Designing a nanobody against the flagellar protein FlgN

The target was the flagellar protein FlgN from Chromatiaceae: MGRLEQFADSLSRSVTLIHQLEESMLEELRAIESRAPDQLQTIVAEKLALVDQLEQETARQKQWVELEGRSFTPEGIDAFIAALDPSEALRGPWTKLRAGIERCDKLNKKNARLVEREQKRVAMSLRILKGEDNASSTYDLKGRPQTGRIQGRTISQA

The starting nanobody, numbered sequentially rather than by an antibody scheme, was: QVQLVESGGGLVQPGGSLRLSCAASGSTSSIRLMGWYRQAPGEQRESVASMNSSGSTYYADSVKGRFTISRDNAKNTVALQMNSLKPEDTAVYYCHALERINGQRREYWGQGTQVTVSS

A model of the two together, with the target as the first chain:
Amino acid sequence: MGRLEQFADSLSRSVTLIHQLEESMLEELRAIESRAPDQLQTIVAEKLALVDQLEQETARQKQWVELEGRSFTPEGIDAFIAALDPSEALRGPWTKLRAGIERCDKLNKKNARLVEREQKRVAMSLRILKGEDNASSTYDLKGRPQTGRIQGRTISQA
Amino acid sequence: QVQLVESGGGLVQPGGSLRLSCAASGSTSSIRLMGWYRQAPGEQRESVASMNSSGSTYYADSVKGRFTISRDNAKNTVALQMNSLKPEDTAVYYCHALERINGQRREYWGQGTQVTVSS
Repeated sequence: MGRLEQFADSLSRSVTLIHQLEESMLEELRAIESRAPDQLQTIVAEKLALVDQLEQETARQKQWVELEGRSFTPEGIDAFIAALDPSEALRGPWTKLRAGIERCDKLNKKNARLVEREQKRVAMSLRILKGEDNASSTYDLKGRPQTGRIQGRTISQA
Repeated sequence: QVQLVESGGGLVQPGGSLRLSCAASGSTSSIRLMGWYRQAPGEQRESVASMNSSGSTYYADSVKGRFTISRDNAKNTVALQMNSLKPEDTAVYYCHALERINGQRREYWGQGTQVTVSS
């Protein structure tokens, strides 16, 4: 059966790609922490290329699993492997892929939070430099005219 | 280790086309990504397009549908076909390559080639 062998090859490529994505996300973390914007830009380019390649492999895998009557979920893929892999050759790669996906998900969330935190720090510094840290007297940061008050006092900008 | 040589820049009218080429030489077996960046005077360098070793591509939103990255022969050469050029595409275009050896990331940059789109 060529389909199972093609699935196994695709799964193996996904394992390689997820490990490369993890490497790239670890470098991203280092670039964020060292505030190296030029390195960060090229790391993001690498990540996006890896994600696109993973999506292509995933689409192929989804098609093969669904052609065998299984849903493309962890449970459905477990059942697909159990039913069609008598040598158990796919269990190891599947386990590695799931573990790698989980590690990449955690890294991605961490890196996103670090970037968000730095953006908030820059925004706060700019507000202080512009004298906006008393913004309750004019507009709030969402642009609403403020007629509320510090006990009846407002820094409304409407 | 890796040396990048760009060619193909020049002056073109709006709506015109140019084709940039970048040849990588040296120890190229570990290159995972090649691509193009550009920098206009006074601006930060920005990504334009890239291609990984398996042929997957990325394009900046500003060039999608107008620019095409491709590999020529031996996969150590990448090209950027630039169609429907606009004055805002005027910049120095740099070839970029990324390799990983034993987990270590290394980047290489060409010297740049000028693209000028006169309005």

All structures and binding outcomes here were computed predictions, not measurements.

The first candidate carried N52P/R100K. In the binder's CDR2 loop, Asn52 had hydrogen-bonded to target Gln53, while Arg100 in CDR3 had formed a salt bridge with target Glu46. The modelled interface improved greatly, making this the running best. Pro52 rested against target Ala49 and Gln53, and Lys100 paired with target Glu23, Glu27 and Glu46. Lysine's compact charged tip may have suited this acidic cluster, though either mutation could have contributed.

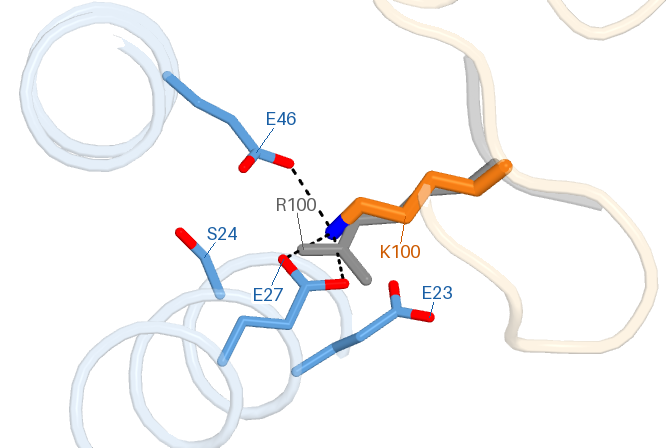
R100K beside target Glu23, Glu27 and Glu46, with the old side chain gray, the new one orange and target residues blue. These views use one predicted model apiece and draw its polar contacts as dashes; the discussion ignores those that don't recur across predictions.

K100D/R105M replaced that lysine and CDR3's Arg105, which had salt bridges to target Glu27 and Glu46 and a hydrogen bond to Thr42. It scored far below the running best, with no reliable pose. Trading positive charges for an acid and a neutral chain probably turned attraction into repulsion.

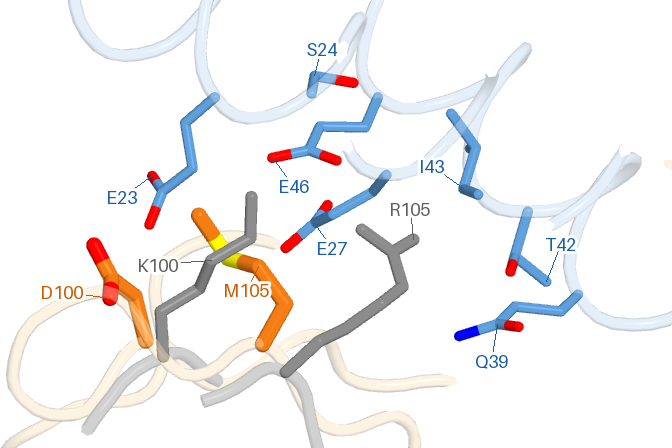
K100D/R105M laid onto the earlier pose, near target Glu23, Glu27 and Glu46.

K100N/G103S changed the same lysine and nearby Gly103, which grazed target Glu23. The modelled interface deteriorated sharply, and the binder's placement became uncertain. Asparagine is short and uncharged, so merely losing the positive charge may have been enough.

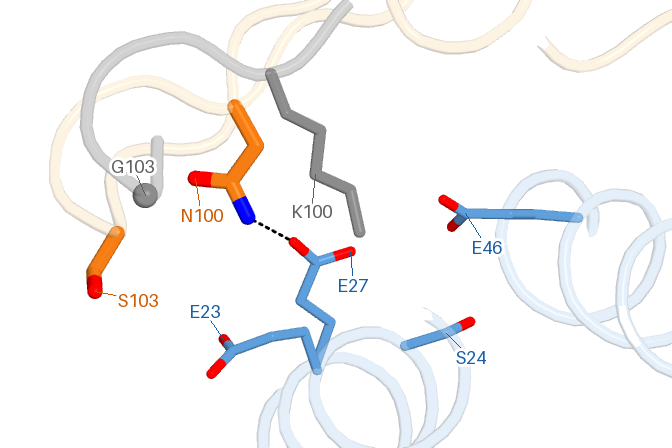
K100N/G103S near target Glu23, Glu27 and Glu46.

S56N/K100R altered CDR2's Ser56, hydrogen-bonded to target Asp52 and Gln56, and returned the glutamate-bound Lys100 to arginine. This candidate scored below the running best. Asn56 bonded to target Asp52 and Arg100 kept the salt bridges, but binder Arg32 lost its own to target Glu23. The bulkier residues may have disturbed their neighbours.

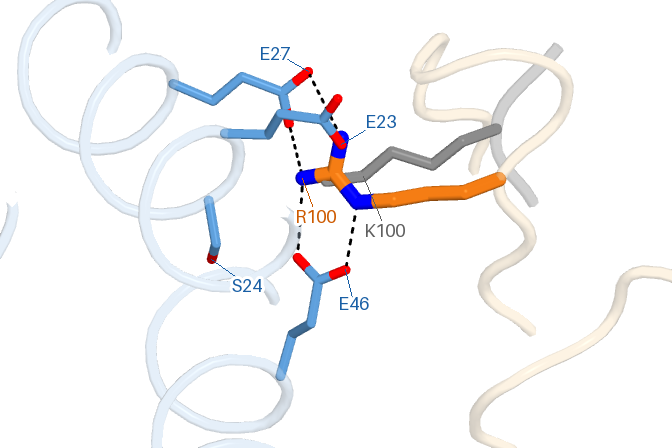
K100R among target Glu23, Glu27 and Glu46.

S56G removed that serine's hydrogen-bonding side chain altogether. The modelled interface improved, and the mutation joined the running best. Gly56 made a backbone hydrogen bond to target Gln53, binder Thr57 gained bonds to target Asp52, and binder Tyr58 reached target Ala45. Glycine's small size and flexibility probably let the loop settle against the helix.

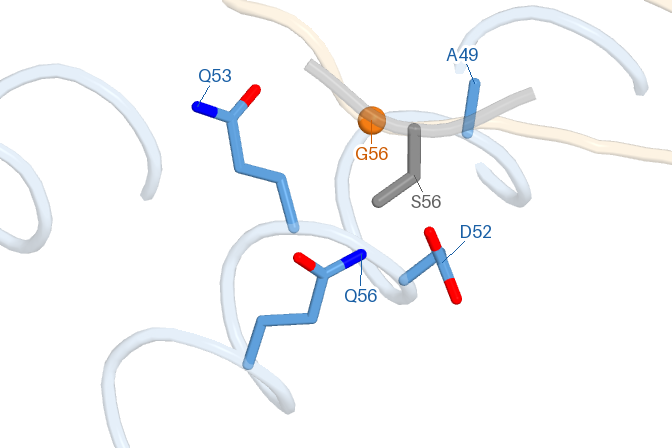
S56G beside target Asp52, Gln53 and Gln56.

L98H changed a CDR3 leucine that lay against target Glu46. The result scored below the running best. His98 hydrogen-bonded to that glutamate, but binder Lys100 lost its salt bridge to it and a hydrogen bond to target Ser24. The histidine seemed to compete with a more valuable neighbour.

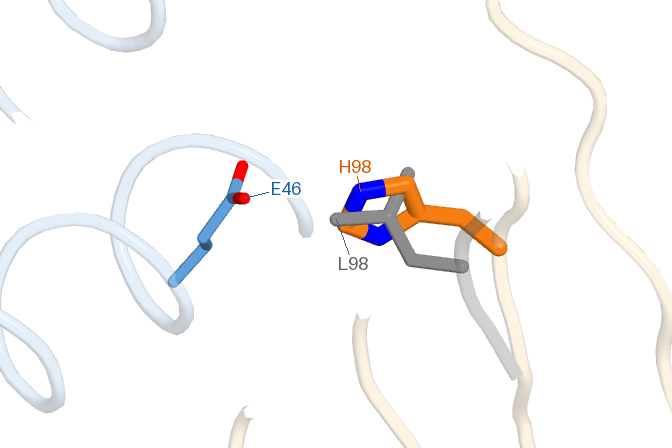
L98H next to target Glu46.

G55E/K100D put acids at CDR2's Gly55, which skimmed target Gln53, and at Lys100 in the glutamate cluster. The modelled interface deteriorated severely, leaving no dependable pose. Repulsion of Asp100 was again the likely cause, and it obscured any effect of Glu55.

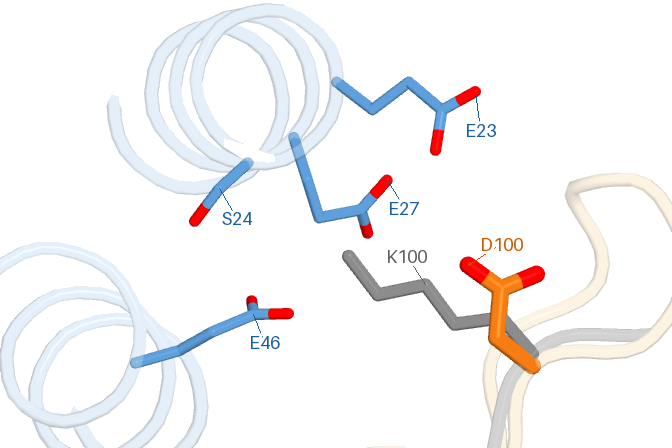
K100D near target Glu23, Glu27 and Glu46.

L33F/G56N enlarged CDR1's Leu33, in contact with target Glu46, and Gly56, whose backbone bonded to target Gln53. It scored far below the running best. Phe33 reached target Leu50 and Asn56 bonded to target Gln56, yet binder Thr57 let go of target Asp52. Added bulk plausibly pushed CDR2 out of place.

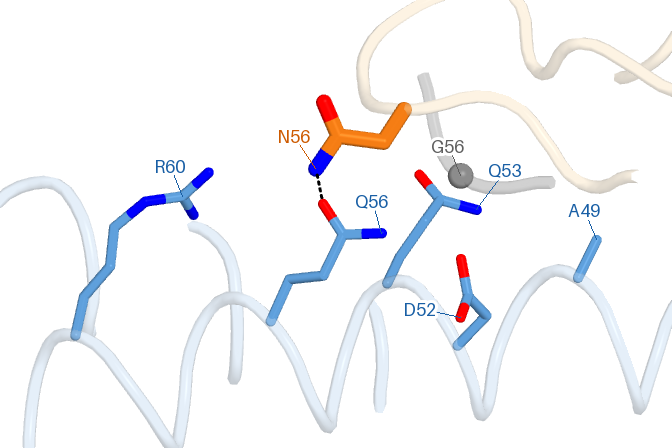
G56N beside target Asp52, Gln53 and Gln56.

R32N/S50A replaced CDR1's Arg32, salt-bridged to target Glu23, and CDR2's Ser50, which brushed target Ala45 and Ala49. The modelled interface deteriorated. Ala50 sat much as serine had, but Asn32 found no lasting partner, and binder Lys100 also lost target Glu23. The missing arginine was the likelier cause.

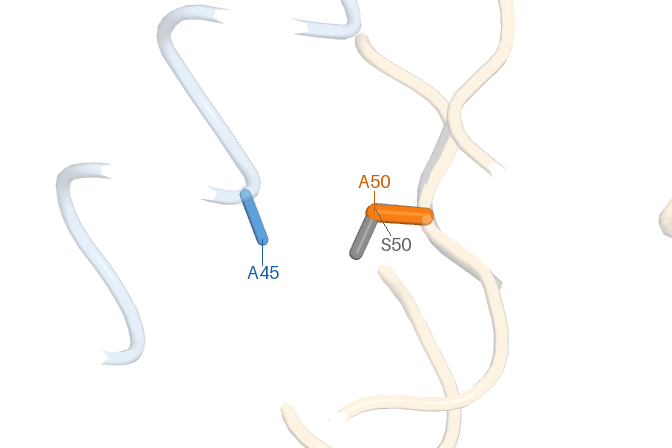
S50A near target Ala45.

S54D/G56S changed CDR2's Ser54, in faint contact with target Leu17 and Gln53, and the backbone-bonded Gly56. This pair scored below the running best. Asp54 only grazed target Gln53 and Ser56 leaned on it, while the contacts that binder Thr57 and Tyr58 had gained with glycine vanished. That again suggested a side chain at 56 got in the way.

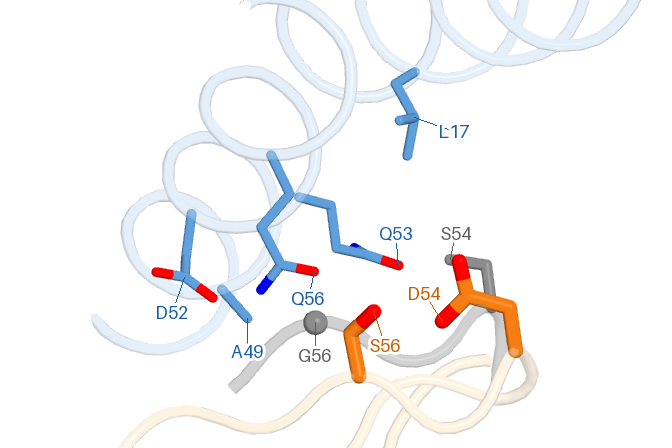
S54D/G56S near target Leu17, Asp52 and Gln53.

L33F/S54R enlarged Leu33, beside target Glu46, and the lightly engaged Ser54. A steep deterioration of the modelled interface followed. Phe33 spread onto target Ala49 and Leu50, and Arg54 made little contact. As in the earlier phenylalanine candidate, binder Pro52 lost target Ala49, so the ring may have crowded it out.

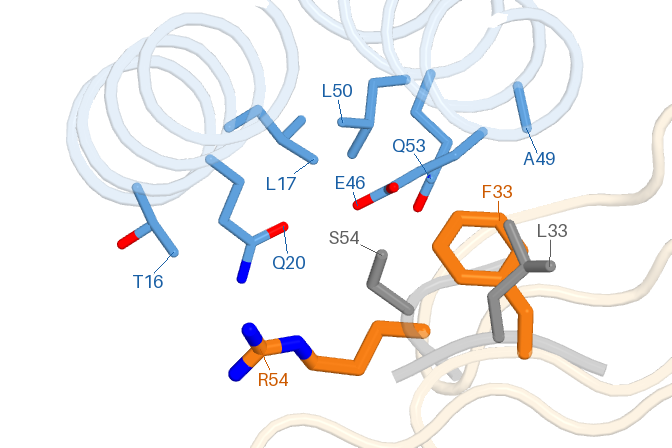
L33F/S54R near target Glu46, Ala49, Leu50 and Gln53.

R32L/R105H replaced the binder arginines that paired with target Glu23 and with Glu27 and Glu46, respectively. The candidate scored far below the running best. Leu32 scarcely reached target Ala49, His105 hydrogen-bonded to target Glu46, and the whole binder shifted. Those salt bridges had probably helped fix its position.

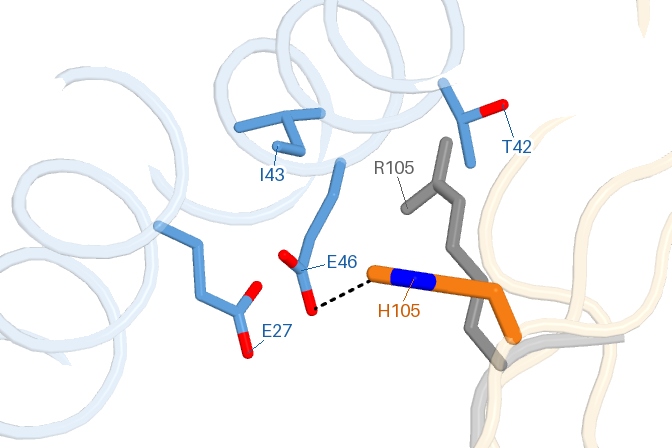
R105H near target Glu27, Thr42 and Glu46, with the old binder laid onto the new pose.

R32S/G55A shortened Arg32, the partner of target Glu23, and added a methyl group to Gly55 near target Gln53. The modelled interface deteriorated. Ser32 held no stable contact, Ala55 hardly met the target, and binder Gly56 lost its backbone bond. Both the lost charge and a less flexible CDR2 could have mattered.

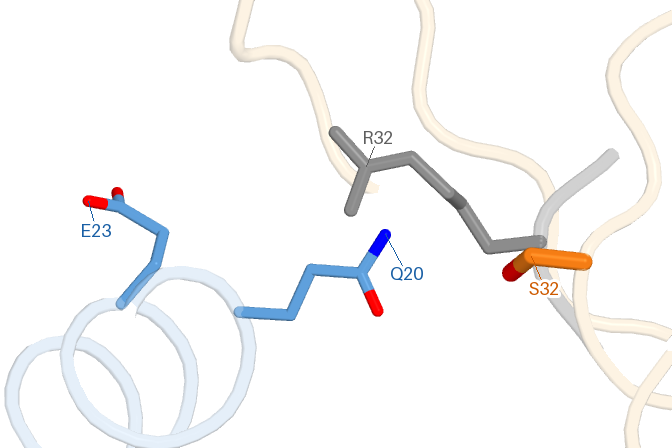
R32S near target Gln20 and Glu23.

Y58G/R105S cut back CDR2's Tyr58, which covered target Ala45, Leu48 and Ala49, and Arg105 with its salt bridges to target Glu27 and Glu46. It fell far below the running best, and no trustworthy pose emerged. Losing a hydrophobic contact and a charged anchor together was presumably too much.

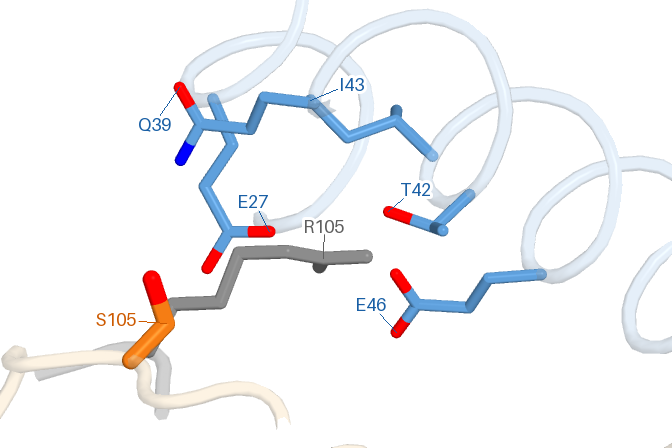
R105S laid onto the earlier pose, near target Glu27, Thr42 and Glu46.

S53T/K100R combined a mutation at CDR2's Ser53, which had no lasting target contact, with arginine in place of the glutamate-bound Lys100. The modelled interface deteriorated greatly. Thr53 remained unengaged, Arg100 kept a salt bridge only to target Glu46, and binder Gly56 and Thr57 lost their backbone bonds. Arginine again looked a poorer fit than lysine, though it was never tested alone.

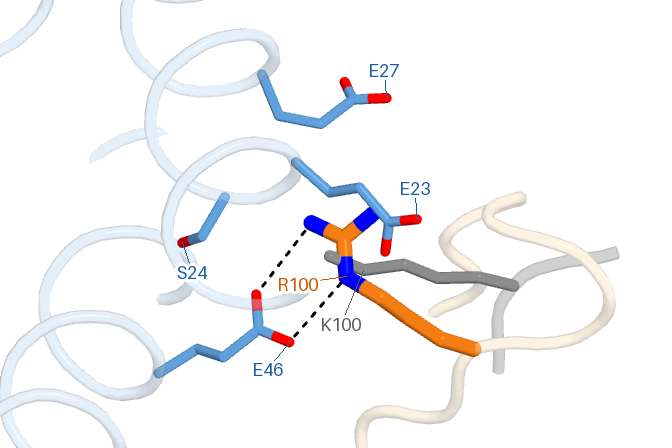
K100R near target Glu23, Glu27 and Glu46.

P52T/N102D changed Pro52, which rested on target Ala49, and CDR3's Asn102, which had no regular partner. This candidate scored above the running best and replaced it. Thr52 packed against target Ala49 and Leu50 and hydrogen-bonded to Gln53, while Asp102 stayed unengaged. Threonine's methyl and hydroxyl groups probably suited this mixed surface, although Asp102 could have helped indirectly.

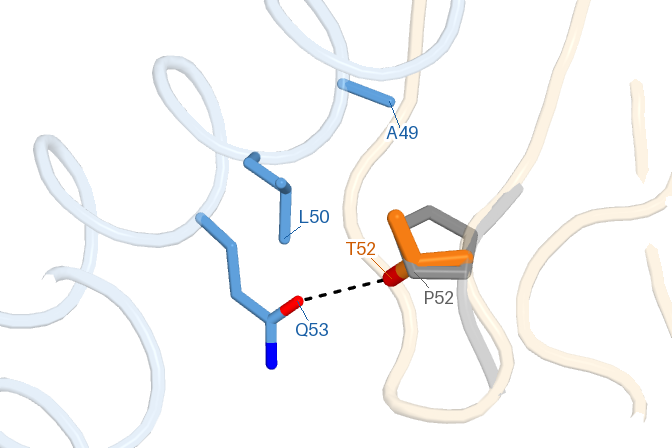
P52T beside target Ala49, Leu50 and Gln53.

S53T/E107D altered the unengaged Ser53 and CDR3's Glu107, which lay against target Thr42 and hydrogen-bonded to it. The candidate scored about level with the running best, which stayed in place. Asp107 preserved those contacts and Thr53 added none, so either acid seemed long enough.

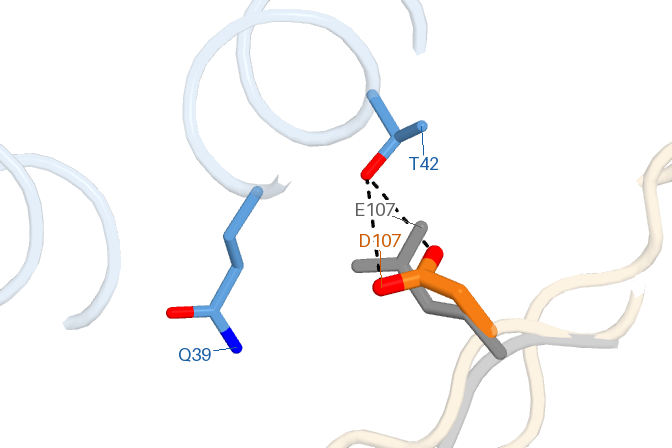
E107D near target Gln39 and Thr42.

S30G/E107D paired the same shortening of Glu107, beside target Thr42, with a mutation at CDR1's Ser30, which had no persistent contact. The modelled interface was essentially unchanged, and neither mutation was kept. Asp107 again held target Thr42, and Gly30 remained unengaged.

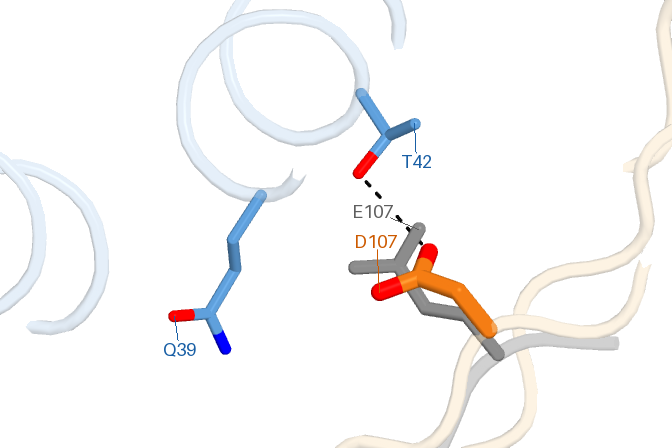
E107D beside target Gln39 and Thr42.

The best design overall was therefore the P52T/N102D candidate, which carried N52T/S56G/R100K/N102D relative to the start. It scored far above the starting nanobody, with a confidently predicted interface.

Its sequence was: QVQLVESGGGLVQPGGSLRLSCAASGSTSSIRLMGWYRQAPGEQRESVASMTSSGGTYYADSVKGRFTISRDNAKNTVALQMNSLKPEDTAVYYCHALEKIDGQRREYWGQGTQVTVSS

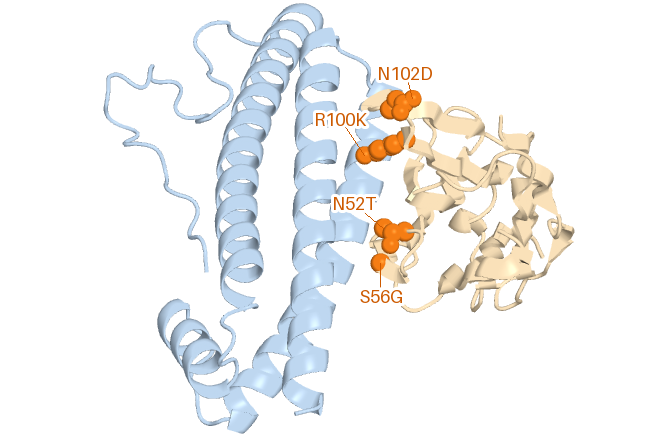
The final complex, with the target pale blue, the binder pale orange and side chains that differ from the start as orange spheres.

The predictions favored positive charge facing the target's Glu23, Glu27 and Glu46, supplied by binder Arg32, Lys100 and Arg105. Every candidate that replaced one of these scored lower, even with arginine at 100, though each also carried another mutation. Nearby, they favored leucine at binder positions 33 and 98.

Along the target helix from Ala45 to Gln53, they favored a close-fitting CDR2: threonine at 52 for packing and hydrogen bonding, glycine at 56 so that Thr57 could reach target Asp52, and the aromatic Tyr58 over the hydrophobic patch. Around target Thr42, binder Tyr37, His96 and Trp109 provided packing but were never varied, and either acid served at 107.

The changes to avoid, according to these models, were neutral or acidic replacements for the positive anchors, phenylalanine at 33, histidine at 98 and a side chain at 56. New contacts repeatedly failed to pay off when they came at the expense of those their neighbours already made.